Engineer: The target is a metal-binding protein from Methanobrevibacter, possibly just one domain of it, and the design is an 83-residue minibinder.

Target: MDNIDKVWDKLLKITNNLENMEAKIINIGTVETGMWTLLKCKYGCSNYGKSLGCPPYTPTADEMEKVLRCYDVGILLRTKDDMGTINKVVVDLEYFALDIEFFKAFALGAGRCKICERCNLSQCIHPKLHRPSMEACGIDVQTTAKNNGYNQMIGVENGEKFYYDYGLLLID

Starting design: MTKEERKERLRKKIIELIREFRKAGSEEEKARLLFRIAYQLAALIHVSGENRYVDYQVNSDGSADEMLDKLIKNNRDLIKEVQ

How does it sit?

Analyst: The binder's second helix lays F35 and Y39 against a hydrophobic patch formed by the target's I4, W8, I25 and V73. The following loop runs along a target strand, where binder V58 pairs backbones with A23. Binder arginines 6, 32 and 36 meet target aspartates. Every structure and outcome here is a computed prediction about the interface, not a measurement.

Engineer: The first candidate changes R to I at position 32. That arginine rests on the target's D5 and W8 and forms a salt bridge with D9. Does this reduce predicted binding?

Analyst: Yes, predicted binding falls sharply, and no reliable pose emerges. Isoleucine probably lacks both the reach and the charge for this acidic spot.

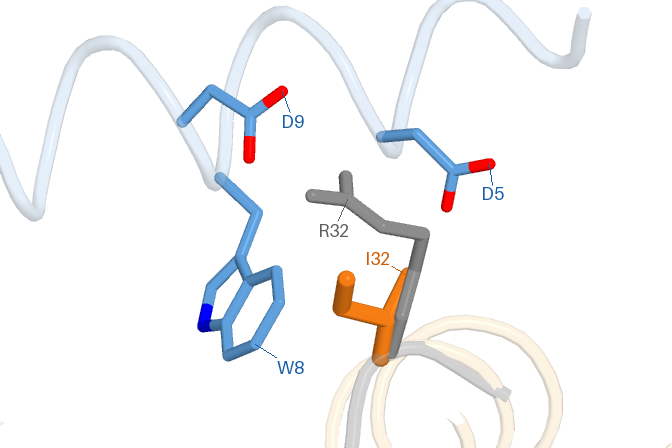
R to I at position 32, overlaid on the starting pose near D5, W8 and D9, with the old side chain gray, the new orange and target residues blue. In every panel, a dashed line is a polar contact in that particular model; some don't hold up in repeat predictions, and the text doesn't count them.

Engineer: Take F to R at 35, R to Q at 36 and Y to D at 39. The rings cover the hydrophobic patch, and R36 pairs with the target's D5. Tell me whether these affect modelled binding.

Analyst: They seem to: modelled binding weakens greatly, with no dependable placement. Burying charges in an oily patch is a likely cost, though the edits can't be separated.

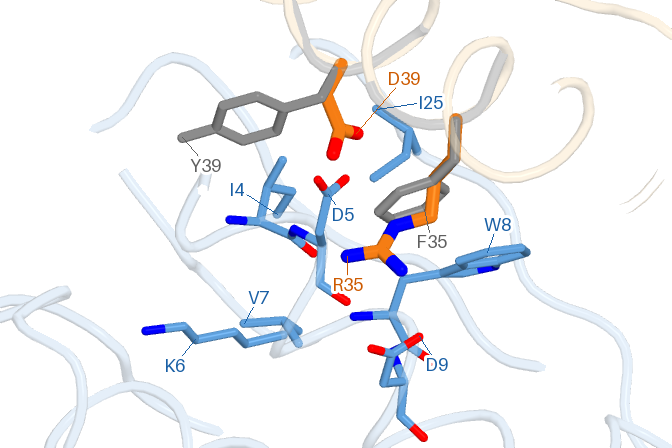
F to R at 35 and Y to D at 39, overlaid on the starting pose near I4, W8 and I25.

Engineer: Is the target predicted to be bound less tightly after R to E at 6, R to K at 36 and E to Q at 50? The arginines pair with its D72 and D5, while E50 grazes N27.

Analyst: Yes, far less tightly in the prediction, and the pose is uncertain. Glutamate may repel D72, but it isn't tested alone.

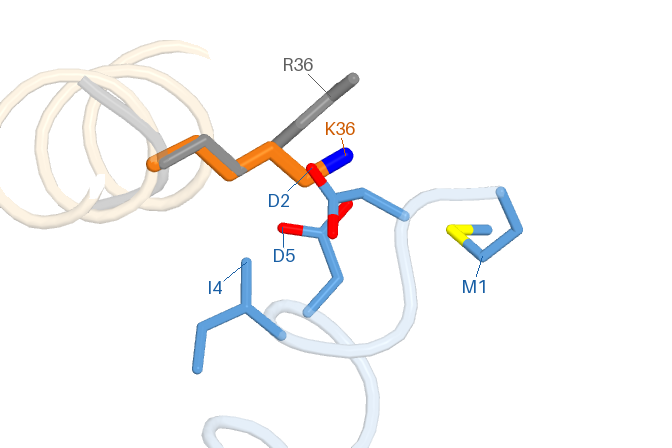
R to K at 36, overlaid on the starting pose near D2, I4 and D5.

Engineer: Does R to N at position 6 alone, where the arginine pairs with the target's D72, reduce computed binding?

Analyst: Yes, computed binding drops steeply, without a trustworthy pose. A short, neutral amide can't form that salt bridge, which suggests the charge pairing matters.

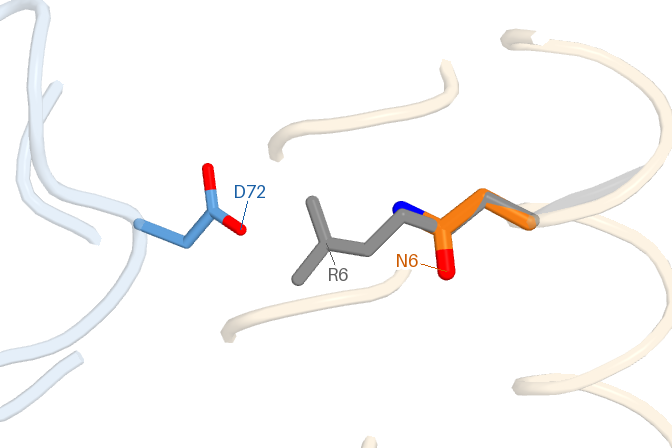
R to N at 6, overlaid on the starting pose beside D72.

Engineer: Consider Y to H at 39, Y to R at 53 and Y to E at 56. Y39 hydrogen-bonds to the target's D172, Y53 lies on N147 through G149, and Y56 brushes K24. Is predicted binding affected?

Analyst: It seems so: predicted binding is much weaker, with no settled pose. Histidine may be too short to reach D172, but any of the three could contribute.

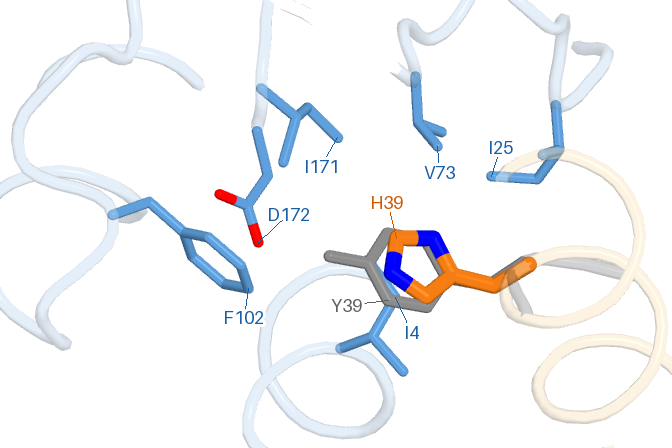
Y to H at 39, overlaid on the starting pose near I4, V73 and D172.

Engineer: Is binding expected to be looser after A to L at 38 and Q to I at 57? A38 just reaches the target's I25, and Q57 contacts K24 and hydrogen-bonds to Y150.

Analyst: Yes, it is expected to be much looser, and no convincing complex forms. Leucine could crowd the interface, and isoleucine can't supply that hydrogen bond.

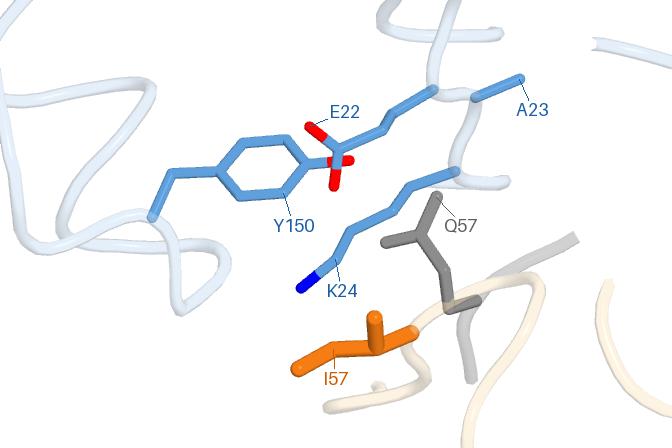
Q to I at 57, overlaid on the starting pose near K24 and Y150.

Engineer: Does H to N at position 46 reduce predicted binding? The histidine touches the target's N27 and D72 and hydrogen-bonds to the backbone at G29 and Y71.

Analyst: No, it greatly increases predicted binding, making this the current lead. Asparagine keeps those contacts and adds hydrogen bonds to D72 and the I28 backbone. The smaller side chain may simply fit better.

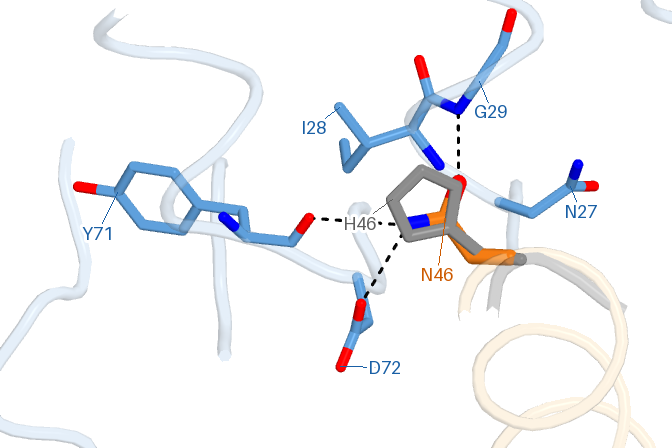
H to N at 46, among N27, I28, G29, Y71 and D72.

Engineer: Tell me whether A to G at 31 with N to L at 46 affects modelled binding. A31 sits on the target's W8, and N46 makes those hydrogen bonds.

Analyst: It seems to: modelled binding improves, and both edits join the current lead. L46 still lies against N27 and D72, without the hydrogen bonds. G31 hardly meets W8, but binder E28 now rests on it, and F35 reaches V7. Perhaps glycine lets the helix settle differently, though neither edit is isolated.

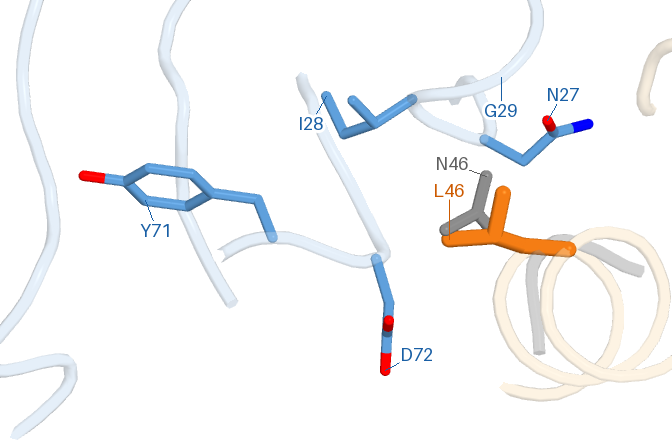
N to L at 46, beside N27 and D72.

Engineer: Is the target predicted to be held less tightly after G to F at 31 and Y to G at 39? G31 skims its W8, and Y39 contacts I4, V73 and D172.

Analyst: Yes, much less tightly by prediction, with no reliable pose. Glycine presumably leaves a hole, while phenylalanine may collide with W8.

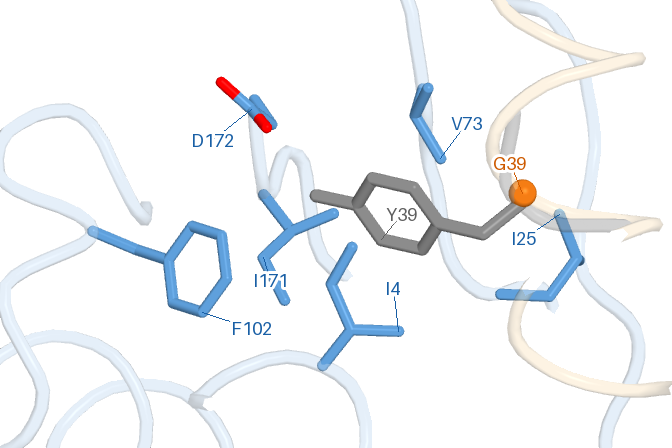
Y to G at 39, overlaid on the lead's pose near I4, V73 and D172.

Engineer: Do Q to H at 40, I to L at 45 and Y to K at 53 reduce computed binding? Q40 and I45 only graze the target's I4 and N27, while Y53 covers N147 through G149.

Analyst: No, computed binding increases, and all three enter the current lead. H40 now sits against I4 and L45 against N27, while K53 retains only N148. Binder Y39 also reaches F102. Snugger packing along the helix may explain the shared gain.

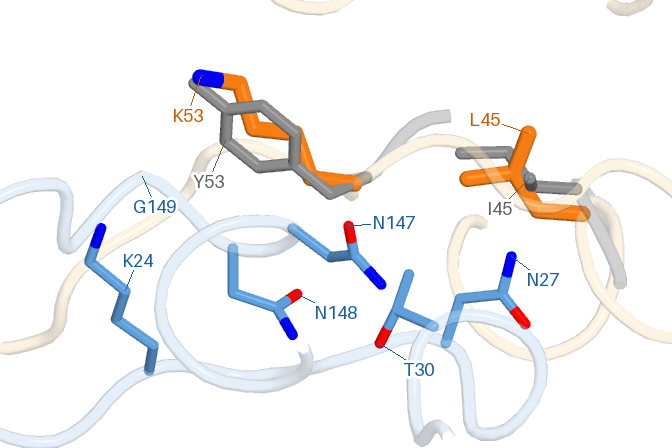
Y to K at 53 and I to L at 45, near N148 and N27.

Engineer: Take R to E at 19, L to N at 46 and N to K at 59. R19 has no lasting target contact, L46 touches D72, and N59 hydrogen-bonds to T15 and N16. Is predicted binding affected?

Analyst: It doesn't appear to be: predicted binding is about equal, so the current lead stays. N46 regains hydrogen bonds to G29, Y71 and D72, K59 still engages T15 and N16, and E19 stays clear. Position 46 seems to accept either residue.

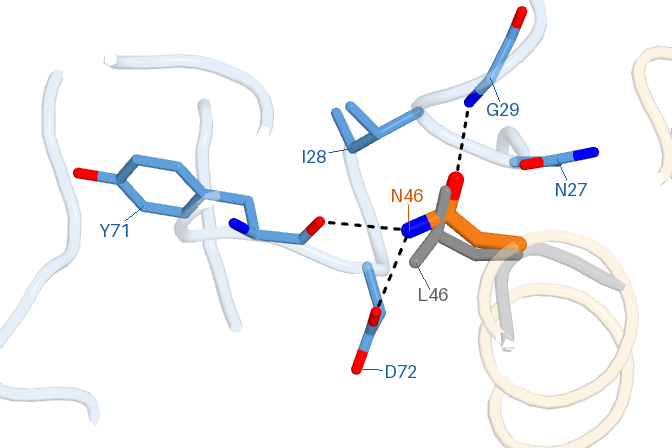
L to N at 46, near G29, Y71 and D72.

Engineer: Will modelled binding loosen after E to K at 28, E to R at 50 and Y to H at 56? These residues meet the target's W8, N27 and I25, respectively.

Analyst: Yes, modelled binding loosens greatly, and the pose is uncertain. Two charges reverse and a ring shrinks, but the contacts don't identify the cause.

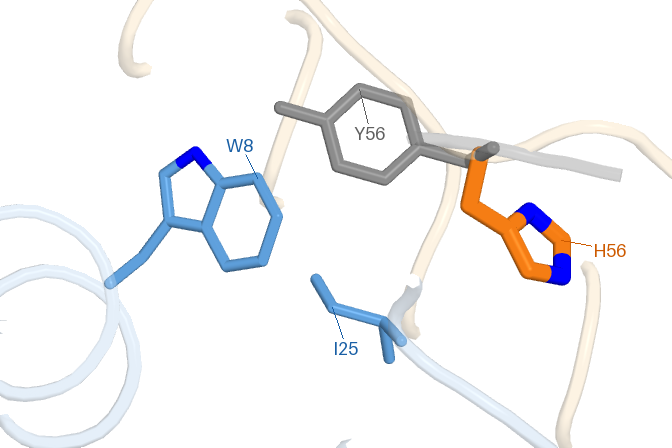
Y to H at 56, near W8 and I25.

Engineer: Do G to W at 31, Y to I at 39 and V to W at 58 reduce predicted binding? G31 skims the target's W8, Y39 spans I4, V73, F102 and D172, and V58 contacts L11, L12 and A23.

Analyst: Yes, predicted binding falls sharply and the binder shifts. I39 keeps only V73 and F102, and neither tryptophan finds a stable contact, perhaps because they are too bulky.

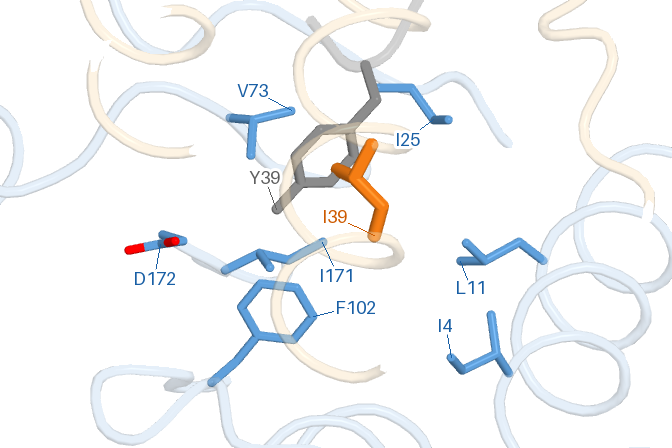
Y to I at 39, near V73, F102 and D172.

Engineer: Tell me whether Y to F at position 39 affects computed binding. It removes only the hydroxyl that bonds to the target's D172.

Analyst: It seems to: computed binding weakens greatly, and the pose changes. F39 contacts I25, V73, I75, F102 and I171, but loses I4 and D172. The hydroxyl probably holds the ring in position.

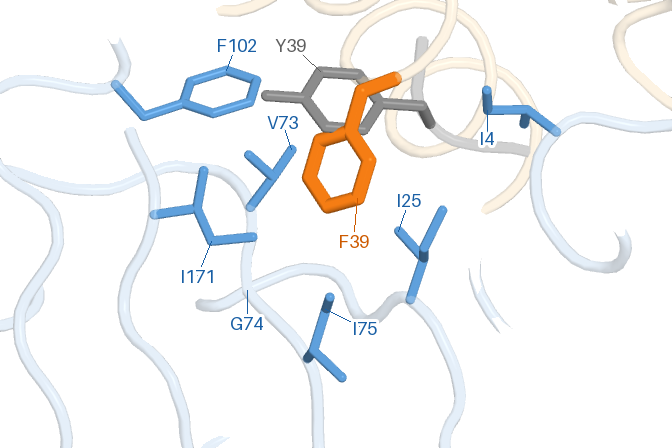
Y to F at 39, among I25, V73, I75, F102 and I171.

Engineer: Is binding expected to be looser after Y to W at 39, A to L at 42 and A to Y at 43? Y39 bonds to the target's D172, A42 touches V73, and A43 brushes D72 and V73.

Analyst: Yes, far looser in the prediction. W39 and L42 touch more of the target, and Y43 takes over the D172 hydrogen bond, but binder R36, H40 and L45 lose contacts. The added bulk may prop the helix away.

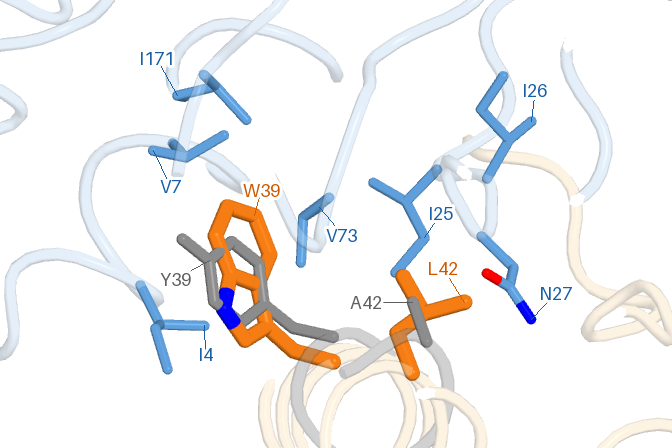
Y to W at 39 and A to L at 42, near I4, I25, N27 and V73.

Engineer: Does Q to W at position 57 reduce predicted binding? The glutamine hydrogen-bonds to the target's E22 and lies along K24.

Analyst: Yes, it reduces expected binding. W57 keeps K24 and hydrogen-bonds to Y150, but gives up E22, and binder V54 leaves I26. The large ring may displace the loop.

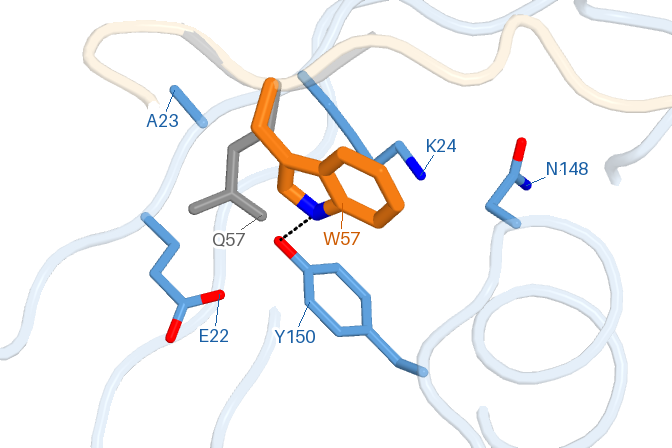
Q to W at 57, near E22, K24 and Y150.

Engineer: Tell me whether Y to L at position 39, where tyrosine meets the target's I4, V73, F102 and D172, affects modelled binding.

Analyst: It seems to: modelled binding is far weaker, with no dependable pose. As phenylalanine suggests, hydrophobicity alone is apparently insufficient here.

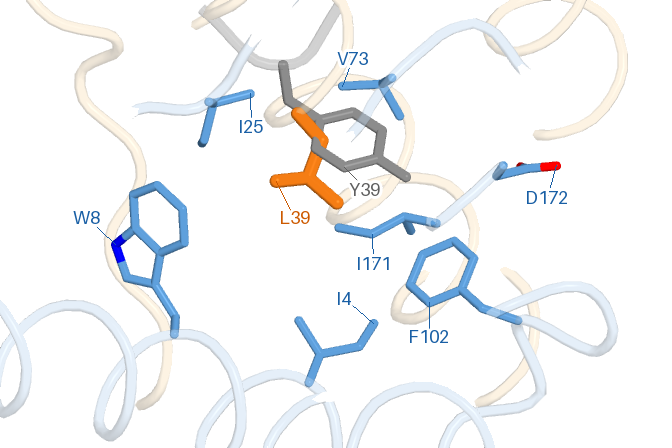
Y to L at 39, overlaid on the lead's pose near I4, V73 and D172.

Engineer: Which design comes out best?

Analyst: The current lead, carrying G31, H40, L45, L46 and K53. It has a confidently modelled interface and is predicted to bind far better than the start.

Final design: MTKEERKERLRKKIIELIREFRKAGSEEEKGRLLFRIAYHLAALLLVSGENRKVDYQVNSDGSADEMLDKLIKNNRDLIKEVQ

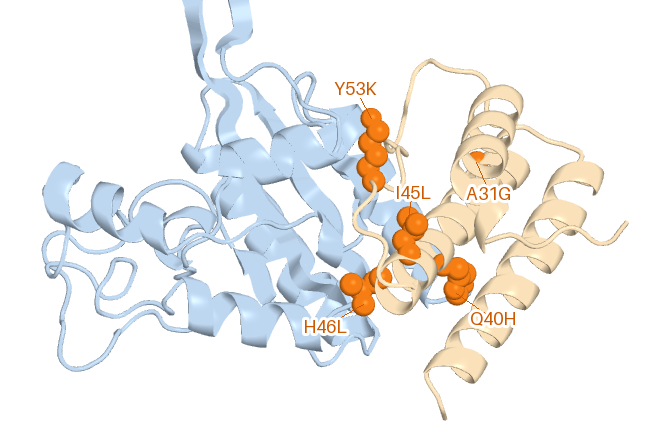
The final complex, with the target pale blue, the binder pale orange and side chains that differ from the start as orange spheres.

Engineer: What does this target want from a binder?

Analyst: The predictions favor tyrosine at binder position 39, with its ring on the hydrophobic patch and its hydroxyl at the target's D172. They favor arginine at 6 for D72, and at 32 for D5 and W8. Binder F35, R36 and V58 also carry the interface, though none is edited alone. Position 46 suits asparagine or leucine, and 57 prefers glutamine to tryptophan. On evidence from combined edits, keep 31, 42 and 43 small, and avoid charges on the hydrophobic patch or bulk added just to touch more surface.